# Mutating a minibinder against a P-loop hydrolase

The site posed a problem of mixed chemistry: methionines and aromatic rings lay among charged side chains and exposed backbone. A binder had to cover the greasy surface without stranding the polar groups beside it. The target was a P-loop containing nucleoside triphosphate hydrolase protein from Glomeromycetes, and the binder was 68 residues long. All structures and binding outcomes here were computed, and none was measured.

Target sequence: MPFQLIVSGSSDSGKTTMIMNLLMGDKNAKDGGERYVLCNDIVLFDRYLDKPKWGIIKDFFDELAQEGKDISFKVYSYTEIPNAQDFDPSRATLVVFEDLMNMPKKIQECIADYFSSGRHSNISSIYVSQKYFLIPKTIRENATHTSIHRGAGSLPDLKRIISQYTEDSKYLVPVIDDLIRKREFIVFDHRRSRTDPLSIRVHWDTSLRSIQN

Starting binder: QKLSRFVAPISKEEAKAALKAAKKNGFSIRYTPTDDGYVELPFYLIDEDGEVGFVYNTKIPVEDFEAE

Predicted starting complex, target first:
């Protein structure tokens, strides 16, 4: 099922490293491989096309494709973002929007359509930004997952984020703040019941409550 | 360390692809060889901004790890 992920944190938070591990990582490596994100095509939109980190990801997936895997990775200018409806729904596409919050409103409206309606074209999206509450509300409202890293906001901002998902926010704010300062990241899974232990996670697989005794 | 401690698993074939891609793109690689000729996991691709770490599904002989 397609997902719509927000990744929020400062440039030194480790969020880019987490994204690289998420894209290149193989959750089932010992059993012949199943990627963290199951897709055929990965498309990244950025202001800067020549970042060495994008080059390593591209060459990694080019190597896998030469070995017969049905996977690709391409980087394009943010000026080339197509309409979400232009994608082939028979292919699973992951689209990454790298640090585009300061781009014109028309670009933000285009990205918001990926979050609100992209699932109908079999598109998962990742919106990468620094400050969580500076992200357009239409994007935040349509996210299925939110990954919070160091620098995503102030302590009051963190409380505001957490209170959207639990009445235990007063208790959880200092716990989450401490983890983020230690360069862990916290994932809010908005598709899970609020009583599900995995609705708030440390990284991708660990319930926040399982580590808090 | 300034980076997230999330370290992804990868297969041997994927590790070879990641190492080849890292070399081509000017990343250095931090790893620890063992006395019996294998690579101690995890290993890290390093640029000026930090590290990307991976854990193999199995040990890799140093000669296969360092091959071009």

In the starting model, the binder's N-terminal loop ran past target Asn21, Tyr36 and Phe185, while its first helix lay along target Ile56, Asp59, Phe60 and Glu63. Each mutant was compared with the current lead, the best design up to that point.

## p.Leu3Pro, p.Glu14Gln and p.Lys24Arg

With these mutations in place, the target was predicted to be engaged worse than by the starting design. In the binder's first helix, Gln14 stayed against target Asp26 and Phe60 but gave up the salt bridge to Arg35, and Arg24 lost the lysine's bridge to target Asp59. Binder loop position 3 had no stable contact either way. The lost charge pairs may have outweighed new backbone hydrogen bonds elsewhere, and the mutant was dropped.

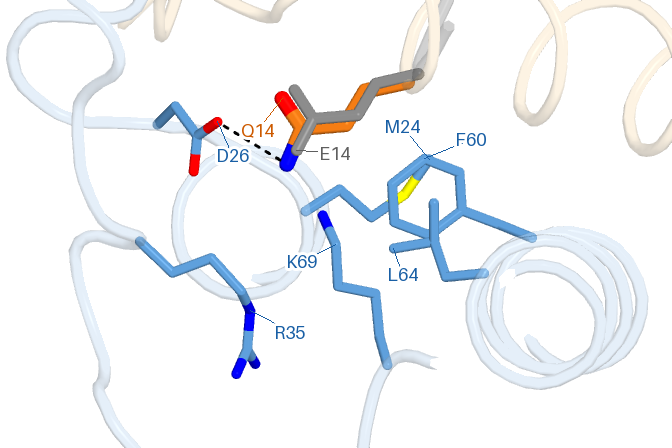
Binder p.Glu14Gln, with the old side chain in gray, the new in orange, and target residues including Asp26, Arg35 and Phe60 in blue. Only one of the repeated predictions is pictured each time, with dashes for its possible hydrogen bonds; only those that persist from model to model count as bonds in the text.

## p.Phe6Gln

After p.Phe6Gln, the binder was predicted to bind far more loosely. Its loop residue Phe6 had nestled among target Met18, Asn21, Tyr36, Phe185, His203 and Trp204, whereas the glutamine mutant could not be placed reliably. A polar amide was probably a poor substitute for a ring in this largely aromatic pocket.

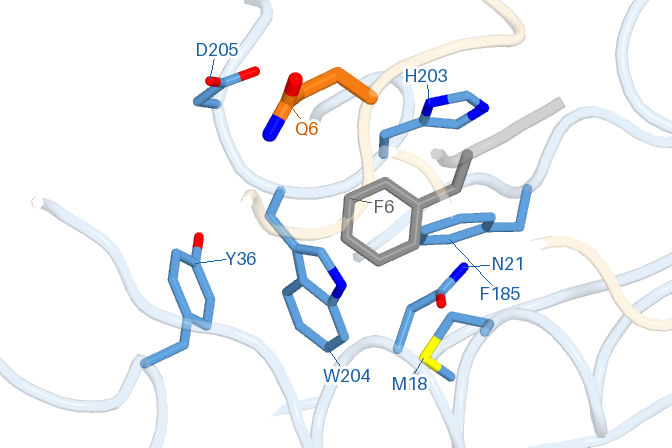
Binder p.Phe6Gln with target Met18, Tyr36, Phe185 and Trp204.

## p.Lys2Gln

For the p.Lys2Gln mutant, the computed verdict was a roughly equivalent binder. Lys2, in the binder's opening loop, had made a backbone hydrogen bond to target Arg183, while Gln2 found no lasting partner. That bond seemed to matter little, and the starting design remained the current lead.

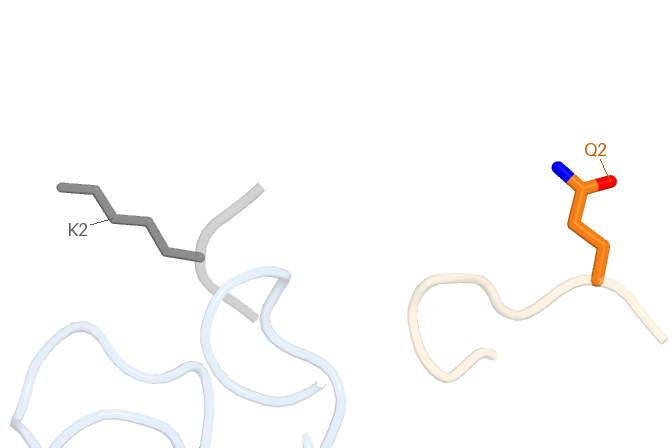
Binder p.Lys2Gln, with the old binder laid onto the new pose and no target residue near enough to draw.

## p.Phe6His, p.Lys24Tyr and p.Phe54Trp

Against the current lead, this mutant was logged as far worse in predicted binding, and it gave no dependable pose. The binder had traded its pocket phenylalanine for a more polar ring, removed the helix charge paired with target Asp59, and enlarged a strand residue that had only grazed target Asn21. The earlier glutamine result made position 6 a suspect, though it was not isolated here.

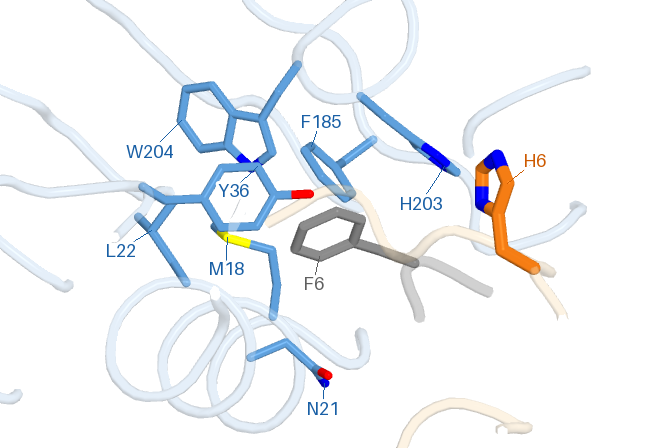
Binder p.Phe6His laid onto the earlier pose, with target Met18, Tyr36, Phe185 and Trp204.

## p.Leu3Pro, p.Glu14Gln and p.Asn57Ile

Built from the starting design, this mutant was the stronger predicted binder. Two previously idle binder positions joined in: Pro3 rested on target Val202 and Ile211, and Ile57, in the second strand, made a backbone hydrogen bond to target Asn21. Binder Gln14 shed both a like-charge approach to target Asp26 and the bridge to Arg35.

The first two mutations had fared worse alongside p.Lys24Arg, so adding Ile57, keeping Lys24, or both may have made the difference. All three mutations were carried forward.

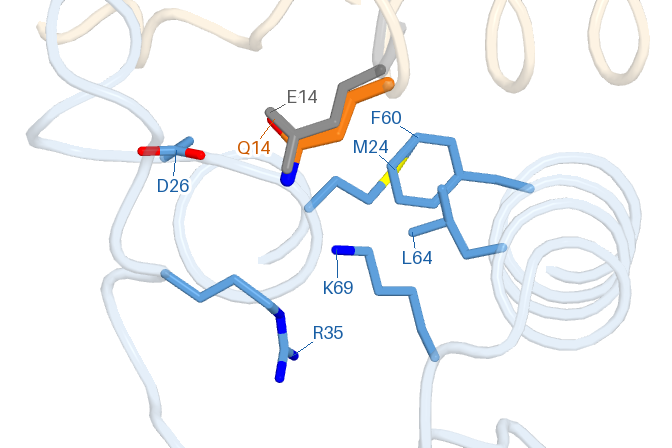
Binder p.Glu14Gln with target Met24, Asp26, Arg35 and Phe60.

## p.Val7Ile, p.Ala21Phe and p.Phe54Val

Predicted binding under these mutations was severely impaired, and no credible complex emerged. Binder Ala21 had sat against target Ile56, Asp59 and Phe60, where the facing helices probably left no room for a ring. Shrinking binder Phe54 may also have cost its contacts with target Thr16, Met20 and Lys53, while binder Val7 had merely brushed target Asn21.

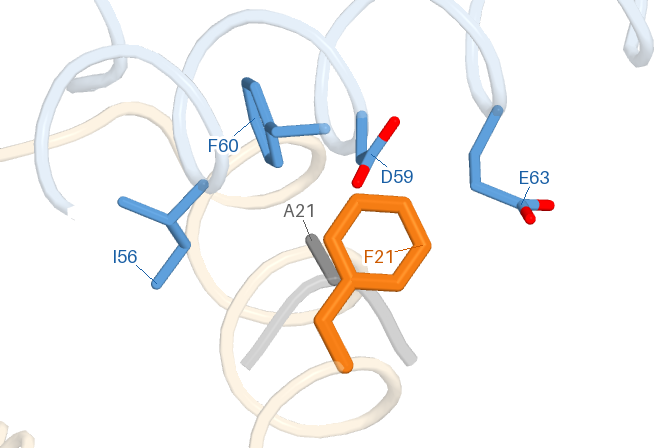
Binder p.Ala21Phe laid onto the earlier pose, with target Ile56, Asp59, Phe60 and Glu63.

## p.Phe27Trp

With p.Phe27Trp in place, modelled engagement was far worse than with the current lead. Binder Phe27, in the loop after the first helix, had covered target Pro52 and Ile56, but tryptophan kept only Ile56. Binder Ala21 also parted from target Ile56, and binder Asn25 lost its hydrogen bond to the backbone of target Gly55. The larger ring seemed to pry this end of the helix away.

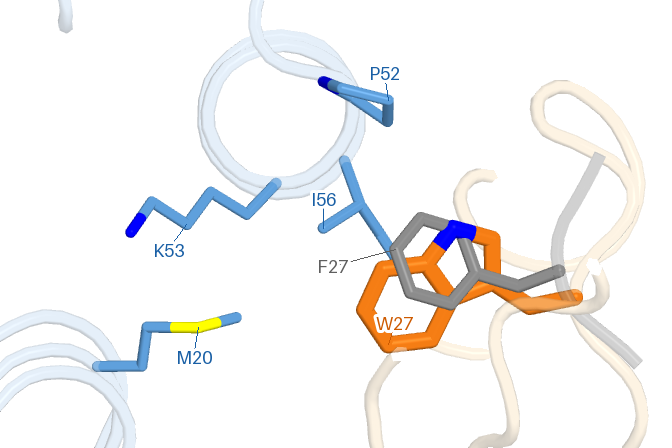
Binder p.Phe27Trp with target Met20, Pro52, Lys53 and Ile56.

## p.Gln14Phe, p.Ala22Leu and p.Phe43Ile

After these mutations, the binder was expected to bind much more loosely. Its Phe14 reached target Met24, Phe60 and Leu64, but its strand residue 43 lost target Ile56, which Leu22, like the alanine before it, only skimmed. The pose shifted, and the salt bridge from binder Lys20 to target Glu63 broke. The new hydrophobic contacts apparently did not repay the disturbance.

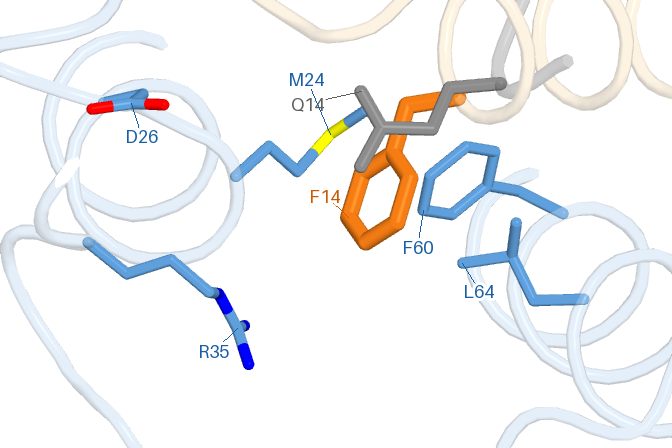
Binder p.Gln14Phe with target Met24, Asp26, Phe60 and Leu64.

## p.Lys2Leu, p.Phe6Lys and p.Pro61Glu

The predicted verdict on this mutant was a greatly impaired binder, with no trustworthy placement. Binder Lys6 would have had to bury a charge in the aromatic pocket, a plausible cause. Binder Pro61 had lain against target Ala29 and Lys30, so its replacement could have contributed, whereas Lys2 had held no stable contact in the current lead.

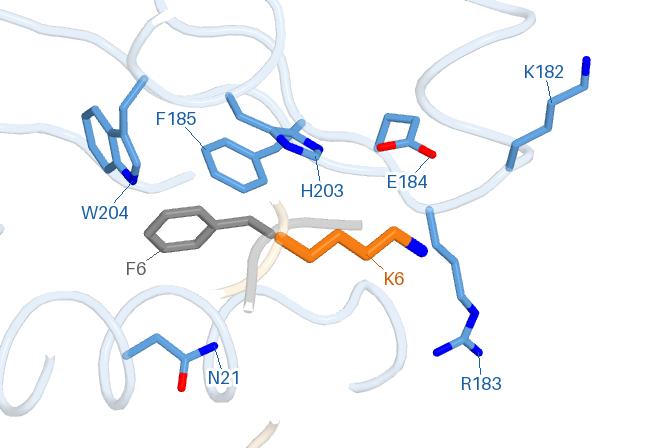
Binder p.Phe6Lys with target Glu184, Phe185, His203 and Trp204.

## p.Ala8Val, p.Asp36Met and p.Phe54Leu

Compared with the current lead, this mutant was computed to be far worse, and its pose was unresolved. Binder Ala8 had fitted against target Asn21 and Tyr36, with a backbone hydrogen bond to the former, and branched valine may have crowded that spot. Losing the ring at binder position 54 was another possible cause. Binder loop residue Asp36 had scarcely reached target Lys30.

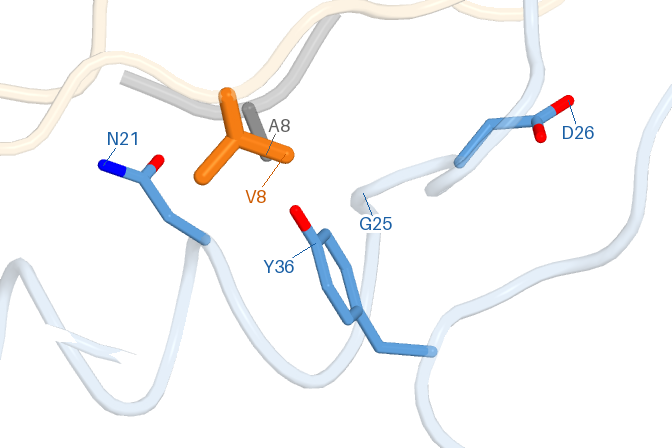
Binder p.Ala8Val with target Asn21, Gly25, Asp26 and Tyr36.

## p.Phe6Tyr, p.Pro9Leu and p.Asn25Gln

Derived from the current lead, this mutant was by far the weaker predicted binder, lacking any convincing pose. Tyrosine added a hydroxyl to the binder's pocket ring. Binder Pro9 had shared a backbone-to-backbone hydrogen bond with target Asp26, and binder Asn25 had hydrogen bonded to target Gly55 and Asp59. Any of the three mutations might have spoiled a close fit.

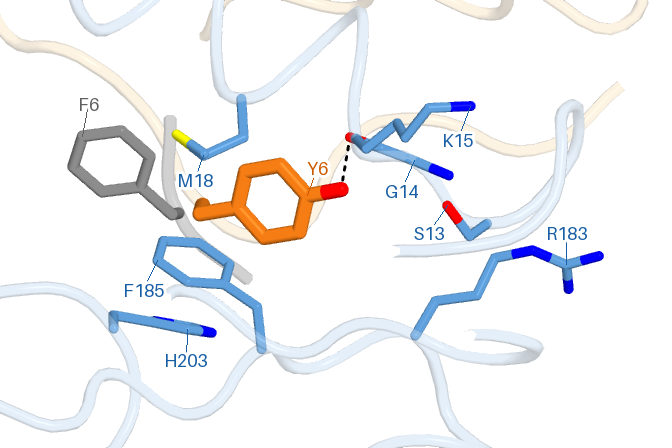
Binder p.Phe6Tyr with target Met18, Arg183, Phe185 and His203.

## p.Phe6Trp

Predicted binding under p.Phe6Trp was improved. Binder Trp6 kept all the phenylalanine's pocket partners and also reached target Leu22, although binder Val55 lost a backbone hydrogen bond to target Thr17. The indole probably filled the pocket more completely while preserving its aromatic character. This mutant became the current lead.

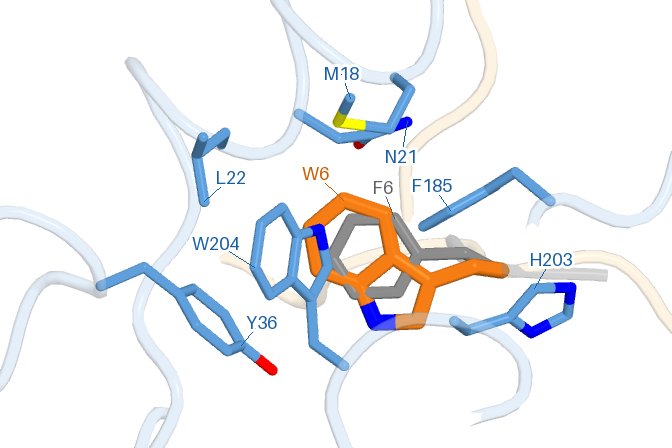
Binder p.Phe6Trp with target Met18, Leu22, Tyr36, Phe185 and Trp204.

## p.Arg5Lys, p.Lys24Arg and p.Val55Met

With these mutations in place, the target was predicted to be engaged better than by the current lead. Binder Arg5 had been making only glancing contact, whereas Lys5 formed a salt bridge with target Glu184, leaned on Arg183 and hydrogen bonded to the backbone of Lys182. Binder position 24 switched its bridge from target Asp59 to Glu63, and strand position 55 stayed at the fringe of target Thr17.

Binder Pro3 and Ser4 also settled onto target Thr17 and Met18, and a backbone hydrogen bond to target Asn21 passed from binder Ala8 to Trp6. A better seated loop was a plausible explanation, but no single mutation could be credited. All three were kept.

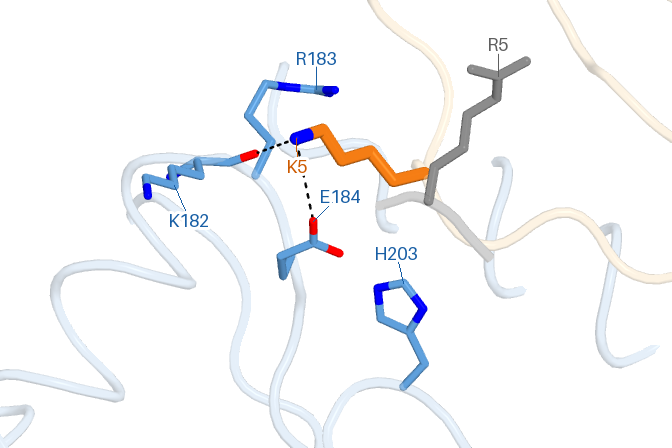
Binder p.Arg5Lys with target Lys182, Arg183, Glu184 and His203.

## p.Lys5His, p.Trp6Arg and p.Glu63Trp

After these mutations, predicted binding was far looser, and the binder could not be positioned with confidence. Its mostly neutral His5 was unlikely to sustain the bridge to target Glu184, and Arg6 offered a charge to a pocket that had held an indole. Binder Glu63, in the second helix, had been only marginally near target Lys30.

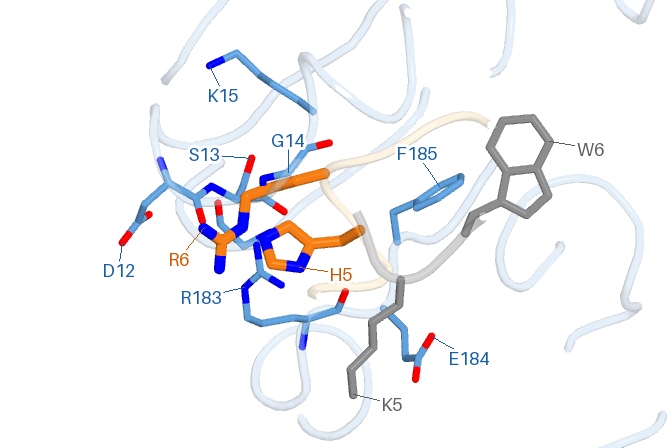
Binder p.Trp6Arg and p.Lys5His laid onto the earlier pose, with target Asp12, Arg183, Glu184 and Phe185.

## p.Lys2Asn, p.Glu13Asp and p.Arg24Glu

The computed verdict here was a badly impaired binder. Its Glu24 faced target Asp59 and Glu63, replacing a salt bridge with probable repulsion. Binder Asn2 hydrogen bonded to the backbone of target Asp12, but binder positions 2 and 3 lost their backbone bonds to target Arg183, which may also have hurt. Binder Asp13 remained peripheral.

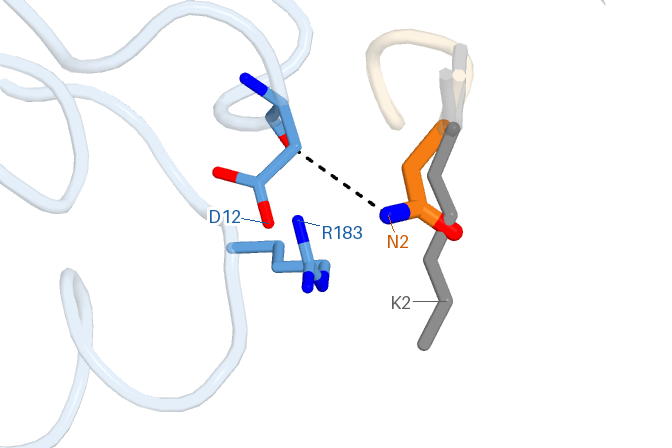
Binder p.Lys2Asn with target Asp12 and Arg183.

## p.Asp35Pro

Against the current lead, p.Asp35Pro was logged as worse in predicted binding. Neither residue at this binder loop position held on to the target, although binder Glu13 now approached the like-charged target Glu67. The contacts did not clearly explain the result; proline may have strained the loop.

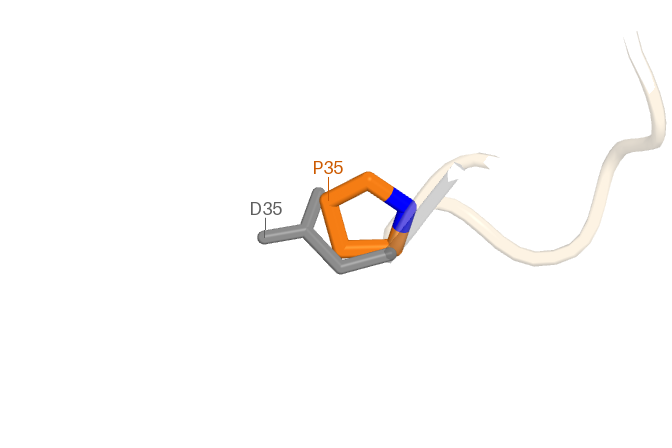
Binder p.Asp35Pro, with no target residue near enough to draw.

## p.Trp6Met, p.Ala17Leu and p.Phe43Val

Made from the current lead, this mutant was a much weaker binder in the prediction. Of the target's pocket residues, binder Met6 retained only His203. Binder Leu17 lost target Leu64, and binder Val43 no longer reached target Ile56. The pose moved, and binder Lys2 and Pro3 lost contacts. Removing two aromatic side chains probably left too little to fill the interface, though the effects were not separated.

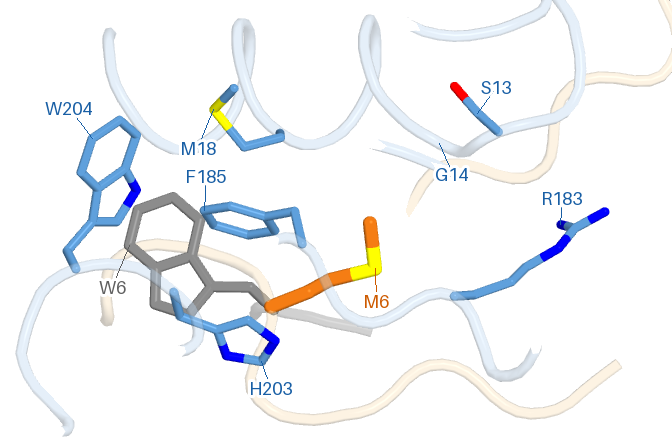
Binder p.Trp6Met with target Met18, Phe185, His203 and Trp204.

## The resulting design and the target's preferences

The best design overall carried p.Leu3Pro, p.Arg5Lys, p.Phe6Trp, p.Glu14Gln, p.Lys24Arg, p.Val55Met and p.Asn57Ile. It was predicted to bind far better than the start, through a confidently modelled interface.

Final binder: QKPSKWVAPISKEQAKAALKAAKRNGFSIRYTPTDDGYVELPFYLIDEDGEVGFMYITKIPVEDFEAE

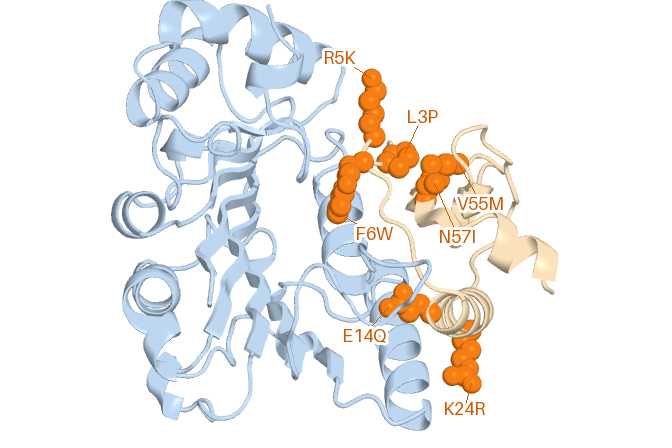
The whole final complex, with the target in pale blue, the binder in pale orange and side chains that differ from the start as orange spheres.

The predictions favored a large aromatic residue at binder position 6, in the pocket around target Met18, Leu22, Tyr36 and Phe185. Tryptophan surpassed phenylalanine, glutamine did far worse, and the other replacements appeared only in combinations that also did far worse. The favored loop had Lys5 paired with target Glu184, a small Ala8, and backbone hydrogen bonds to target Thr17, Asn21, Asp26 and Arg183.

Along the binder's first helix, the best model had neutral Gln14 beside target Asp26, alanines at 17, 18 and 21 against target Phe60, and positive charges at 20 and 24 facing target Glu63. Binder Asn25 supplied hydrogen bonds, Phe27 and Phe43 covered target Ile56, and Phe54, Tyr56 and Ile57 lined the target helix bearing Met20 and Asn21.

The predictions disfavored tryptophan at binder position 27 and proline at 35, each tested alone. On the less certain evidence of combined mutations, they also argued against bulk at 8, 17 or 21, an acid at 24, and removing the rings at 43 and 54.